Designing a nanobody against a Pseudomonas DUF7660 family protein

The target is a DUF7660 family protein from an unclassified Pseudomonas, possibly a single domain of it: MDLQTLLHQVHDDQTFLRFARALMADKTAHSSESTEWQNDTVEGFLESAIAWAEDSDFGIGQGLQPSNPWQQFAVFLYCGKIYE

The starting nanobody, numbered sequentially along its chain: QVQLQESGGGLVQAGGSLRLSCAASGGGVSNYNIAWFRQAPGKAREFAAGIRSIDGSTDYEDSVKGRFTISRDNAKNTMYLQMNSLKPEDTAVYYCAAVLPVFTDFDPENPNRYYWGKGTQVTVSS

Folding the sequences together gives this model.
């Protein structure tokens, strides 16, 4: 199951962990030369995730629901991969 | 954040064709769902065409279906809208937009969801 489908399905700790495991596998499958991952350090990953959270009111400004904080955290991790 | 720049707009006669380009920087187009929206003078912004990152599946507004084709080139980090058989009612500012793939539809009523380009004018004369 792909990252986008798993991300959409996140609503609790079990679905969050399923997404997180898939994100880890995604990094393992992509070489350091791939452009799909914007970050290859822990510091860069966190910086990107934090930038998205600050820019988007932790996704609330983009329409994420406060009743589903698990999905907010999952999008935070996804943005560590893709956000600049 | 991902930044989008449209190009290829202009003046064209009815029945003609244009190809719009949307170049991305600060993020890869493969990581987002990407869409074209358009806004005619005095009207609400409306969805025209979209492409999903996961499988390349596409959606089109009924009024453009069969005439417009959305595509992407991940190597050039660029998205395209091929517009054929243009009509005067296609006259609008066309906006390229990116959305996080947690959002699976292309809802024009949630503009804060999208990372917007600046727009390119398309004018179709009769």
């Amino acid at each position: 199951m792909d990252l986008q489908t798993l991300l959409h399905q996140v609503h609790d700790d079990q679905t969050f962990l399923r997404f997180a495991r898939a994100l880890m596998a995604d990094k393992t499958a992509h070489s350091s030369e791939s452009t799909e991952w914007q970050n290859d350090t822990v510091e860069g990953f966190l910086e990107s995730a934090i930038a998205w959270a600050e820019d988007s009111d932790f996704g609330i400004g983009q329409g994420l629901q406060p009743s589903n904080p698990w999905q907010q955290f999952a999008v935070f991790l996804y943005c560590g991969k893709i956000y600049e | 954040q991902v930044q989008l720049q449209e190009s290829g707009g202009g003046l064209v006669q009815a029945g003609g064709s244009l190809r719009l380009s949307c170049a991305a920087s600060g993020g890869g187009v493969s990581n987002y769902n990407i869409a074209w929206f358009r806004q005619a003078p005095g009207k609400a912004r409306e969805f025209a065409a979209g492409i999903r990152s996961i499988d390349g599946s596409t959606d089109y507004e009924d009024s453009v279906k069969g005439r417009f084709t959305i595509s992407r080139d991940n190597a050039k980090n660029t998205m395209y809208l091929q517009m054929n058989s243009l009509k005067p009612e296609d006259t609008a500012v066309y906006y390229c937009a990116a959305v996080l793939p947690v959002f699976t539809d292309f809802d024009p009523e949630n503009p804060n969801r999208y990372y917007w380009g600046k727009g390119t004018q398309v004018t179709v004369s009769s």

All structures and binding effects described here are predicted by computation, and none has been measured.

1. Is binding to the target preserved when the binder's serine 53 changes to threonine? Yes, it is predicted to be essentially preserved. In CDR2, Ser53 hydrogen-bonds to the target's Gln4, whereas threonine simply rests against it. Elsewhere, the binder's Val102 loses a backbone hydrogen bond to the target's His8, and its Arg113 settles against the target's Gln62. With no net gain, the starting sequence remains the working design.

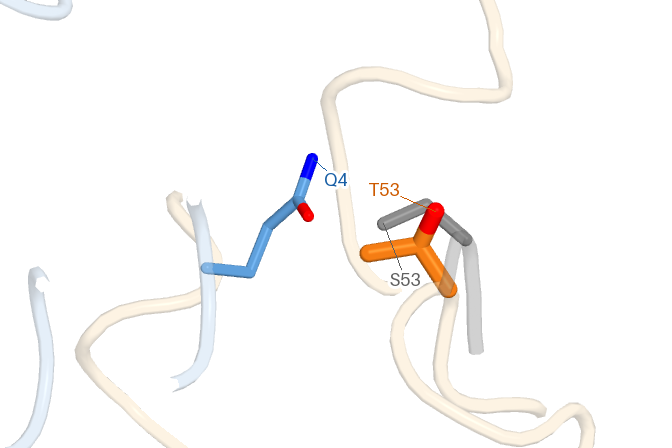
Serine 53 to threonine beside the target's Gln4, with the old side chain gray, the new one orange and target residues blue. These views use one predicted model apiece and draw its polar contacts as dashes; a bond that most other predictions lack is treated as absent in the text.

2. Is the binder improved by changing glycine 28 to proline and asparagine 31 to tyrosine, both in CDR1? It appears not; predicted binding worsens. Proline, like glycine, only grazes the target's Gln38. Tyr31 keeps the asparagine's hydrogen bonds to the target's Glu36 and Tyr78 and its contact with Ile82, and adds packing against Glu36. These contacts do not explain the decline, and either change could be responsible. Neither is kept.

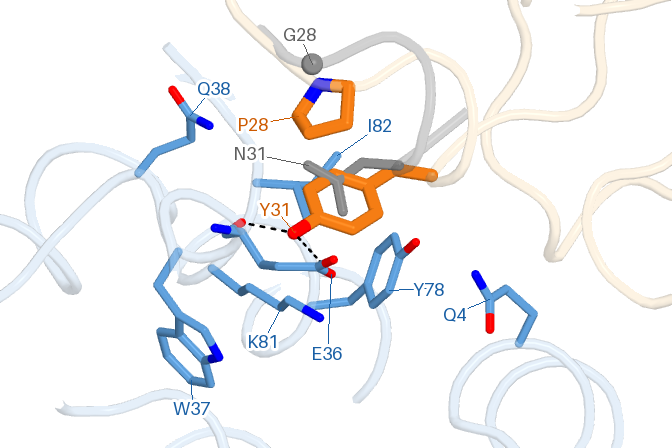
Asparagine 31 to tyrosine and glycine 28 to proline, with target residues including Glu36, Gln38, Tyr78 and Ile82.

3. Will changing tyrosine 32 to threonine and valine 102 to isoleucine let the binder engage the target more strongly? No, less strongly, by prediction. In the working design, Tyr32 of CDR1 lies against the target's Ile82, while Val102 of CDR3 nestles among its Leu7, Leu64, Gln71 and Val75. The mutant cannot be placed reliably, so its contacts are unknown. Losing the ring or crowding the valine's site might each hurt, and both changes are dropped.

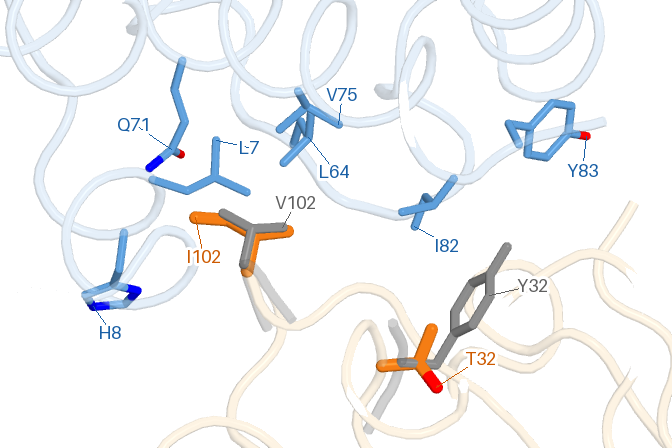
Valine 102 to isoleucine and tyrosine 32 to threonine, with target residues including Leu7, Leu64, Val75 and Ile82.

4. What consequence does changing proline 101 to aspartate and arginine 113 to proline, both in CDR3, have for binding? Predicted binding becomes much weaker. Pro101 normally sits against the target's Gln4 and Tyr78, and Arg113 hydrogen-bonds to the backbone of the target's Gln62. No dependable model of the mutant complex emerges. Removing one proline and adding another could reshape the loop, and proline cannot donate the arginine's hydrogen bond. The working design stands.

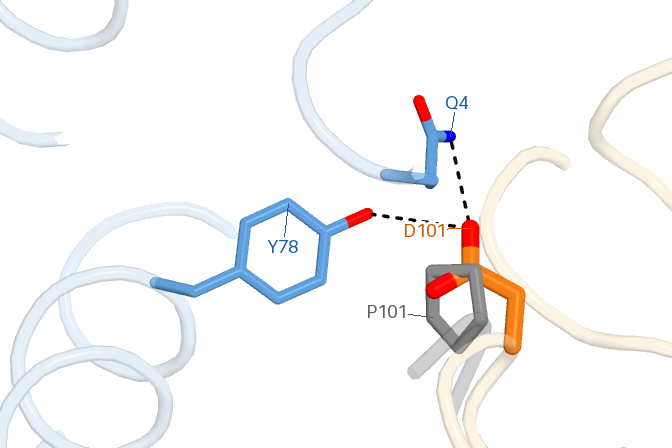
Proline 101 to aspartate beside the target's Gln4 and Tyr78.

5. Is binding preserved in the mutant with tyrosine 32 changed to alanine and phenylalanine 103 to leucine? No, it is predicted to be reduced. Leu103 in CDR3 covers the same target residues as the phenylalanine, Gln62, Gly63 and Leu64, but Ala32 no longer reaches Ile82. Other contacts shift, and the binder's Asn31 loses its hydrogen bond to the target's Glu36. Shrinking Tyr32 is a plausible cause, though the leucine may share the blame. Both are discarded.

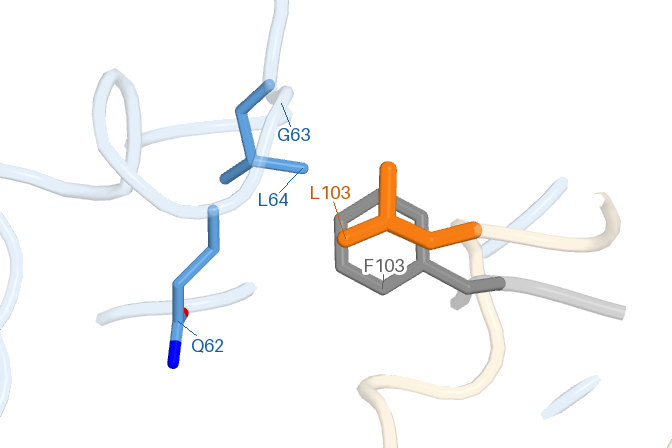
Phenylalanine 103 to leucine beside the target's Gln62, Gly63 and Leu64.

6. Is the binder improved by changing serine 30 to isoleucine and tyrosine 115 to asparagine? It appears not; modelled binding worsens. In CDR1, Ile30 leans on the target's Glu36, which serine only brushes. In CDR3, Tyr115 hydrogen-bonds to the target's Gln62 and lies against its Tyr83, while the shorter asparagine holds neither. That loss probably outweighs the new contact, and the pair is left behind.

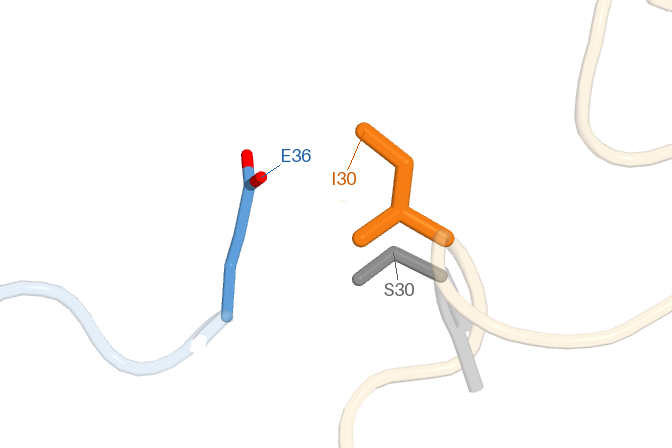
Serine 30 to isoleucine beside the target's Glu36.

7. Will changing serine 30 to arginine let the binder engage the target more strongly? No, it is expected to bind about as strongly. The long, positive side chain reaches the target's Glu36 and forms a salt bridge that serine cannot make. Such pairs can yield little when both charges must give up contact with water, which may be the case here. The working design keeps Ser30.

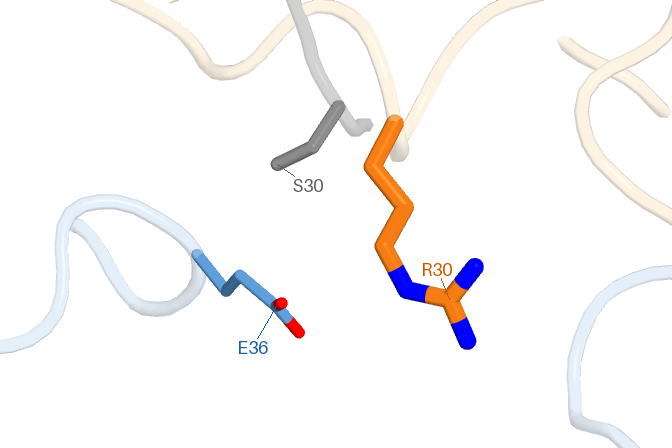
Serine 30 to arginine beside the target's Glu36.

8. What consequence does changing threonine 104 to lysine and tyrosine 115 to arginine have for binding? It becomes weaker in the prediction. Lys104 in CDR3 touches the target's His8, as threonine does, although the neighboring Val102 loses its backbone hydrogen bond to that histidine. Arg115 keeps neither of the tyrosine's contacts with the target's Gln62 and Tyr83, suggesting that length and hydrogen-bonding ability cannot replace the ring. The two effects cannot be separated, and neither change is adopted.

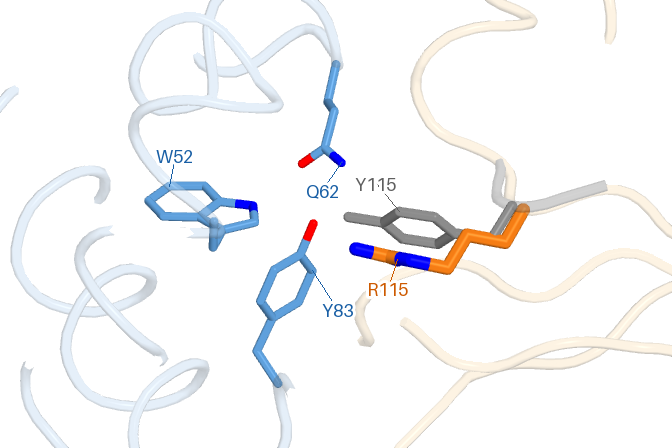
Tyrosine 115 to arginine, with the target's Trp52, Gln62 and Tyr83.

9. Is binding preserved when isoleucine 54 changes to arginine? It is predicted to be preserved and improved. Ile54 in CDR2 offers only a nonpolar surface to the target's acidic Asp2. Arginine keeps that contact and adds a salt bridge to Asp2, a hydrogen bond to Thr5 and a backbone hydrogen bond to Gln4. It seems a better match for this polar start of the target chain, and Arg54 joins the working design.

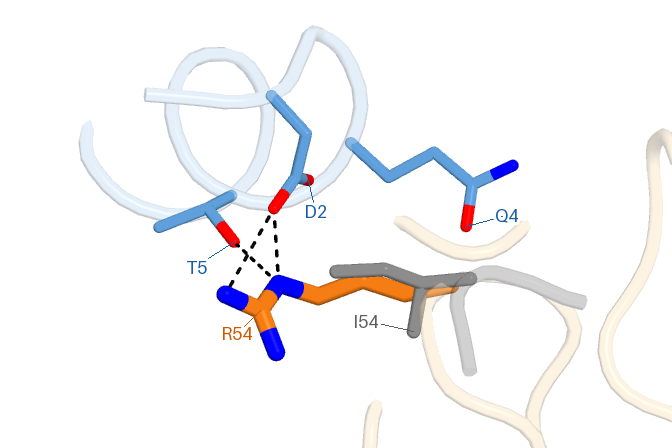
Isoleucine 54 to arginine, with the target's Asp2, Gln4 and Thr5.

10. Is the binder improved by changing arginine 113 to leucine? It appears not; predicted binding worsens sharply. Leucine's side chain cannot make the arginine's hydrogen bond to the backbone of the target's Gln62, and the mutant has no trustworthy bound position. Arg113 may matter through that bond or by supporting CDR3, and its removal could also account for the decline in mutant 4. The arginine stays.

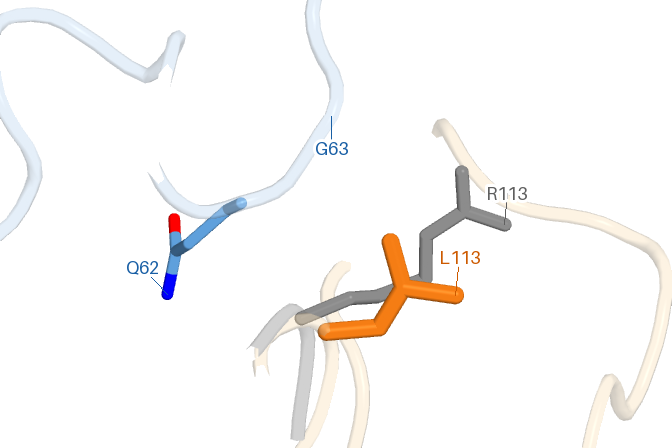
Arginine 113 to leucine near the target's Gln62 and Gly63.

11. Will changing the binder's arginine 52 to tyrosine let it engage the target more strongly? Yes, more strongly, according to the model. Neither side chain at this CDR2 position makes lasting contact with the target, and the only addition is that the nearby Arg54 now rests against the target's Gln4. The contacts explain little, so the benefit may be indirect, perhaps through the shape of the loop. Tyr52 is carried forward.

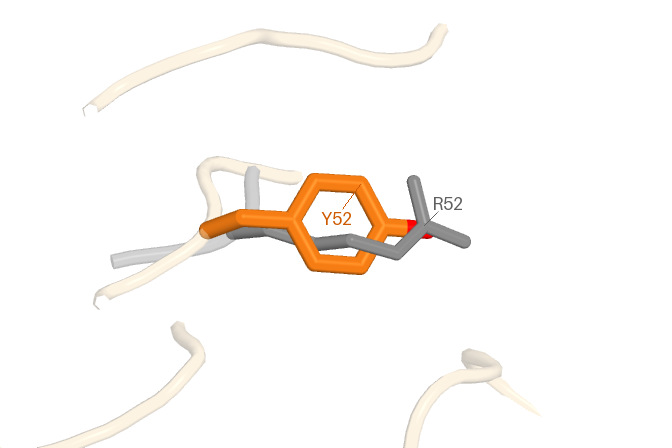
Arginine 52 to tyrosine, with no target residue close enough to be drawn.

12. What consequence does changing tyrosine 115 to leucine have for binding? Computed binding becomes weaker. Leucine loses the hydrogen bond to the target's Gln62 and the contact with its Tyr83. The binder's Ser53 also lets go of the target's Gln4, while its Asn31 gains a hydrogen bond to the target's Lys81. Together with the asparagine and arginine mutants, this single change suggests that the site suits a ring tipped with a hydroxyl. Tyr115 remains.

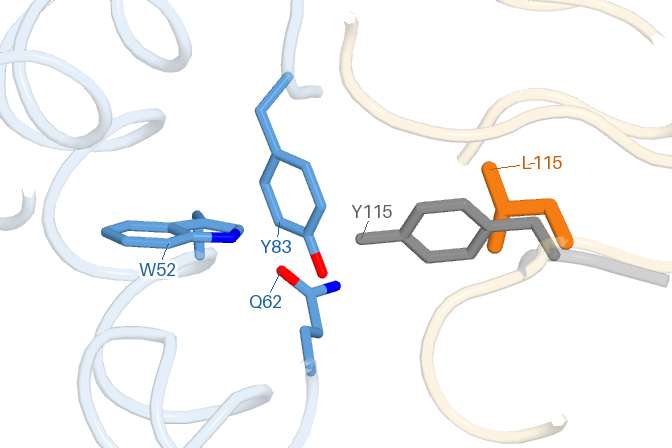
Tyrosine 115 to leucine, with the target's Trp52, Gln62 and Tyr83.

13. Is binding preserved in the mutant with asparagine 31 changed to isoleucine and phenylalanine 103 to methionine? No, it is predicted to be greatly reduced. Asn31 normally contacts the target's Glu36, Tyr78 and Ile82, and Phe103 covers its Gln62, Gly63 and Leu64. The mutant's placement is too uncertain to read new contacts. A branched side chain may sit badly at 31, or flexible methionine may replace the ring poorly. Neither is retained.

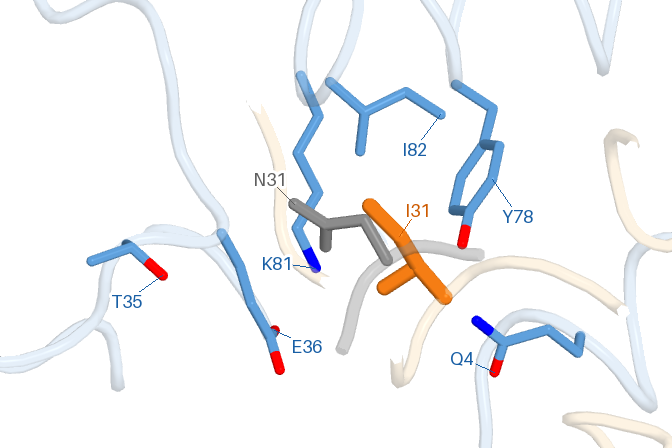
Asparagine 31 to isoleucine, with target residues including Glu36, Tyr78 and Ile82.

14. Is the binder improved by changing phenylalanine 103 to tyrosine and threonine 104 to isoleucine? It appears so, in the prediction. Tyr103 stays against the target's Leu64, and its hydroxyl allows hydrogen bonds to the backbone of Gln62, Gly63 and Leu64. Ile104 keeps the contact with the target's His8. The binder's Arg113 and Tyr115 lose packing against the target's Gln62 and Tyr83, respectively. The new hydrogen bonds are a likely source of the gain, though isoleucine may contribute. Both changes enter the working design.

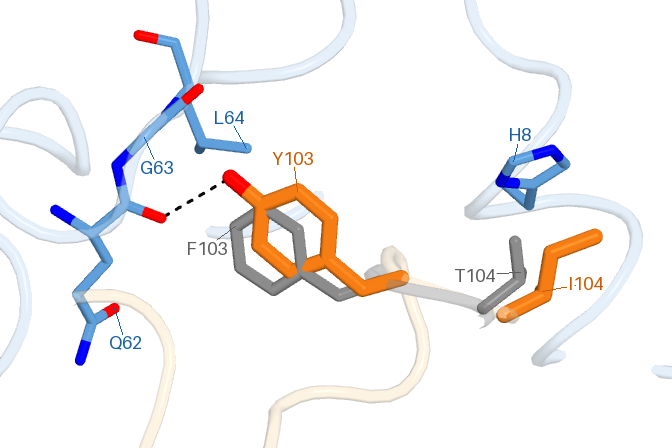
Phenylalanine 103 to tyrosine and threonine 104 to isoleucine, with the target's His8, Gln62, Gly63 and Leu64.

15. Will changing serine 30 to arginine and asparagine 31 to phenylalanine let the binder engage the target more strongly? Yes, it is expected to bind more strongly. Arg30 forms a salt bridge with the target's Glu36 and hydrogen-bonds to the backbone of Thr35. Phe31 gives up the asparagine's hydrogen bond to Glu36 but spreads across Glu36, Gln38 and Ile82, keeping the backbone bond to Tyr78. Arg30 alone made no difference in an earlier background, so the ring or the combination may be what helps. Both are kept.

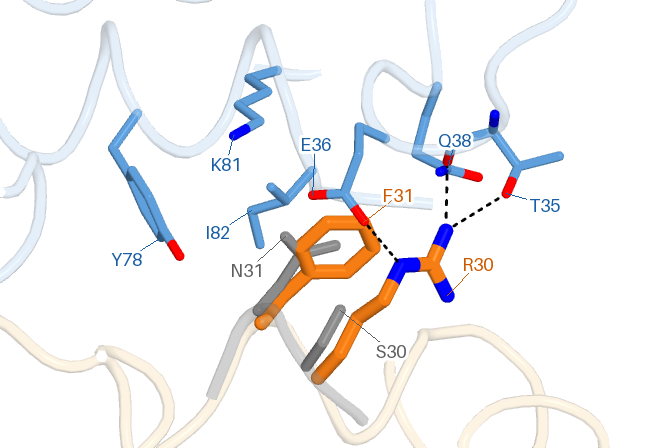
Asparagine 31 to phenylalanine and serine 30 to arginine, with target residues including Thr35, Glu36, Gln38 and Ile82.

16. What consequence does changing phenylalanine 31 to isoleucine have for binding? Predicted binding becomes much weaker. Isoleucine touches the target's Tyr78, Cys79 and Ile82, but loses Glu36, Gln38 and the backbone hydrogen bond to Tyr78. The binder shifts, gaining contacts with the target's Gln62 and Gln4 while Arg30 loses its salt bridge and the framework's Gln1 leaves the target's Tyr83 and Glu84. Shape seems to matter here beyond hydrophobicity, consistent with mutant 13. Phe31 stays.

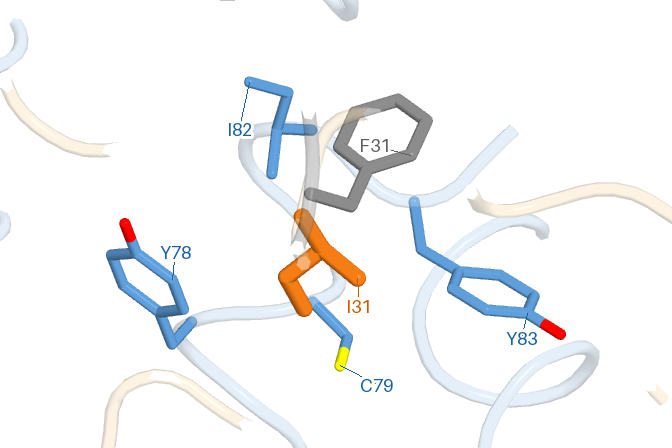
Phenylalanine 31 to isoleucine, with the old binder laid onto the new pose and the target's Tyr78, Cys79, Ile82 and Tyr83.

17. Is binding preserved when tyrosine 103 changes to proline? No, the model predicts a large reduction. Proline touches only the target's Gly63 and makes none of the tyrosine's hydrogen bonds. The binder's Leu100 also comes away from the target's Tyr78 and Cys79, and its Phe31 loses the bond to Tyr78. Proline's constrained backbone probably distorts CDR3, spreading the damage beyond one site. The working design keeps Tyr103.

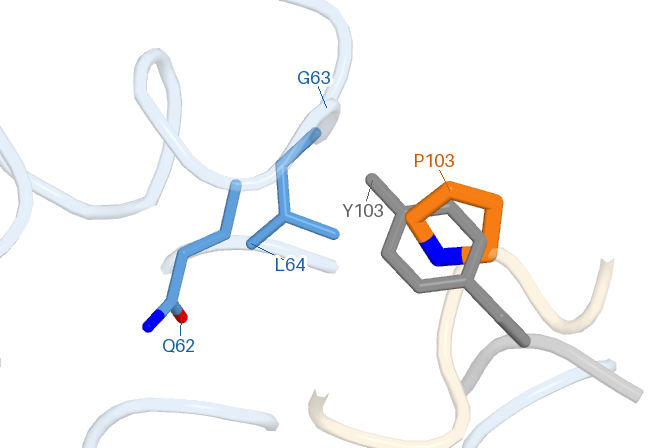
Tyrosine 103 to proline beside the target's Gln62, Gly63 and Leu64.

The best design overall is mutant 15, which carries Arg30, Phe31, Tyr52, Arg54, Tyr103 and Ile104. It has a confidently modelled interface and is predicted to bind far better than the starting nanobody.

Its sequence is: QVQLQESGGGLVQAGGSLRLSCAASGGGVRFYNIAWFRQAPGKAREFAAGIYSRDGSTDYEDSVKGRFTISRDNAKNTMYLQMNSLKPEDTAVYYCAAVLPVYIDFDPENPNRYYWGKGTQVTVSS

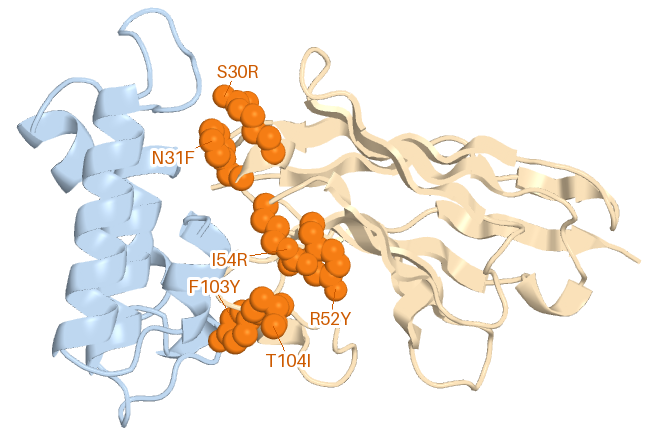
The final complex, with the target pale blue, the binder pale orange and side chains that differ from the start as orange spheres.

For this target, the predictions favor a largely nonpolar CDR3 core. The binder's Leu100 meets the target's Trp52, Tyr78 and Cys79, its Pro101 meets Gln4 and Tyr78, and its Val102 sits among Leu7, Leu64, Gln71 and Val75. Beside this core, they favor tyrosine at 103 to hydrogen-bond with the target backbone from Gln62 to Leu64, accompanied by isoleucine at 104 against His8. Tyr115, which bonds to the target's Gln62, is worth keeping, as is Arg113, although it has no clear contact in the final model.

In CDR1, the predictions favor Phe31 and Tyr32 against the target's Ile82, with Arg30 facing its Glu36. In CDR2, they favor arginine at 54 near the target's Asp2, a small hydroxyl side chain at 53 by its Gln4, and tyrosine at 52, probably for indirect reasons. They argue most clearly against isoleucine at 31, proline at 103, leucine at 113 and the loss of tyrosine at 115. Shrinking Tyr32, enlarging Val102 and putting a charge at 101 also look unfavorable, but each is tested only alongside another change.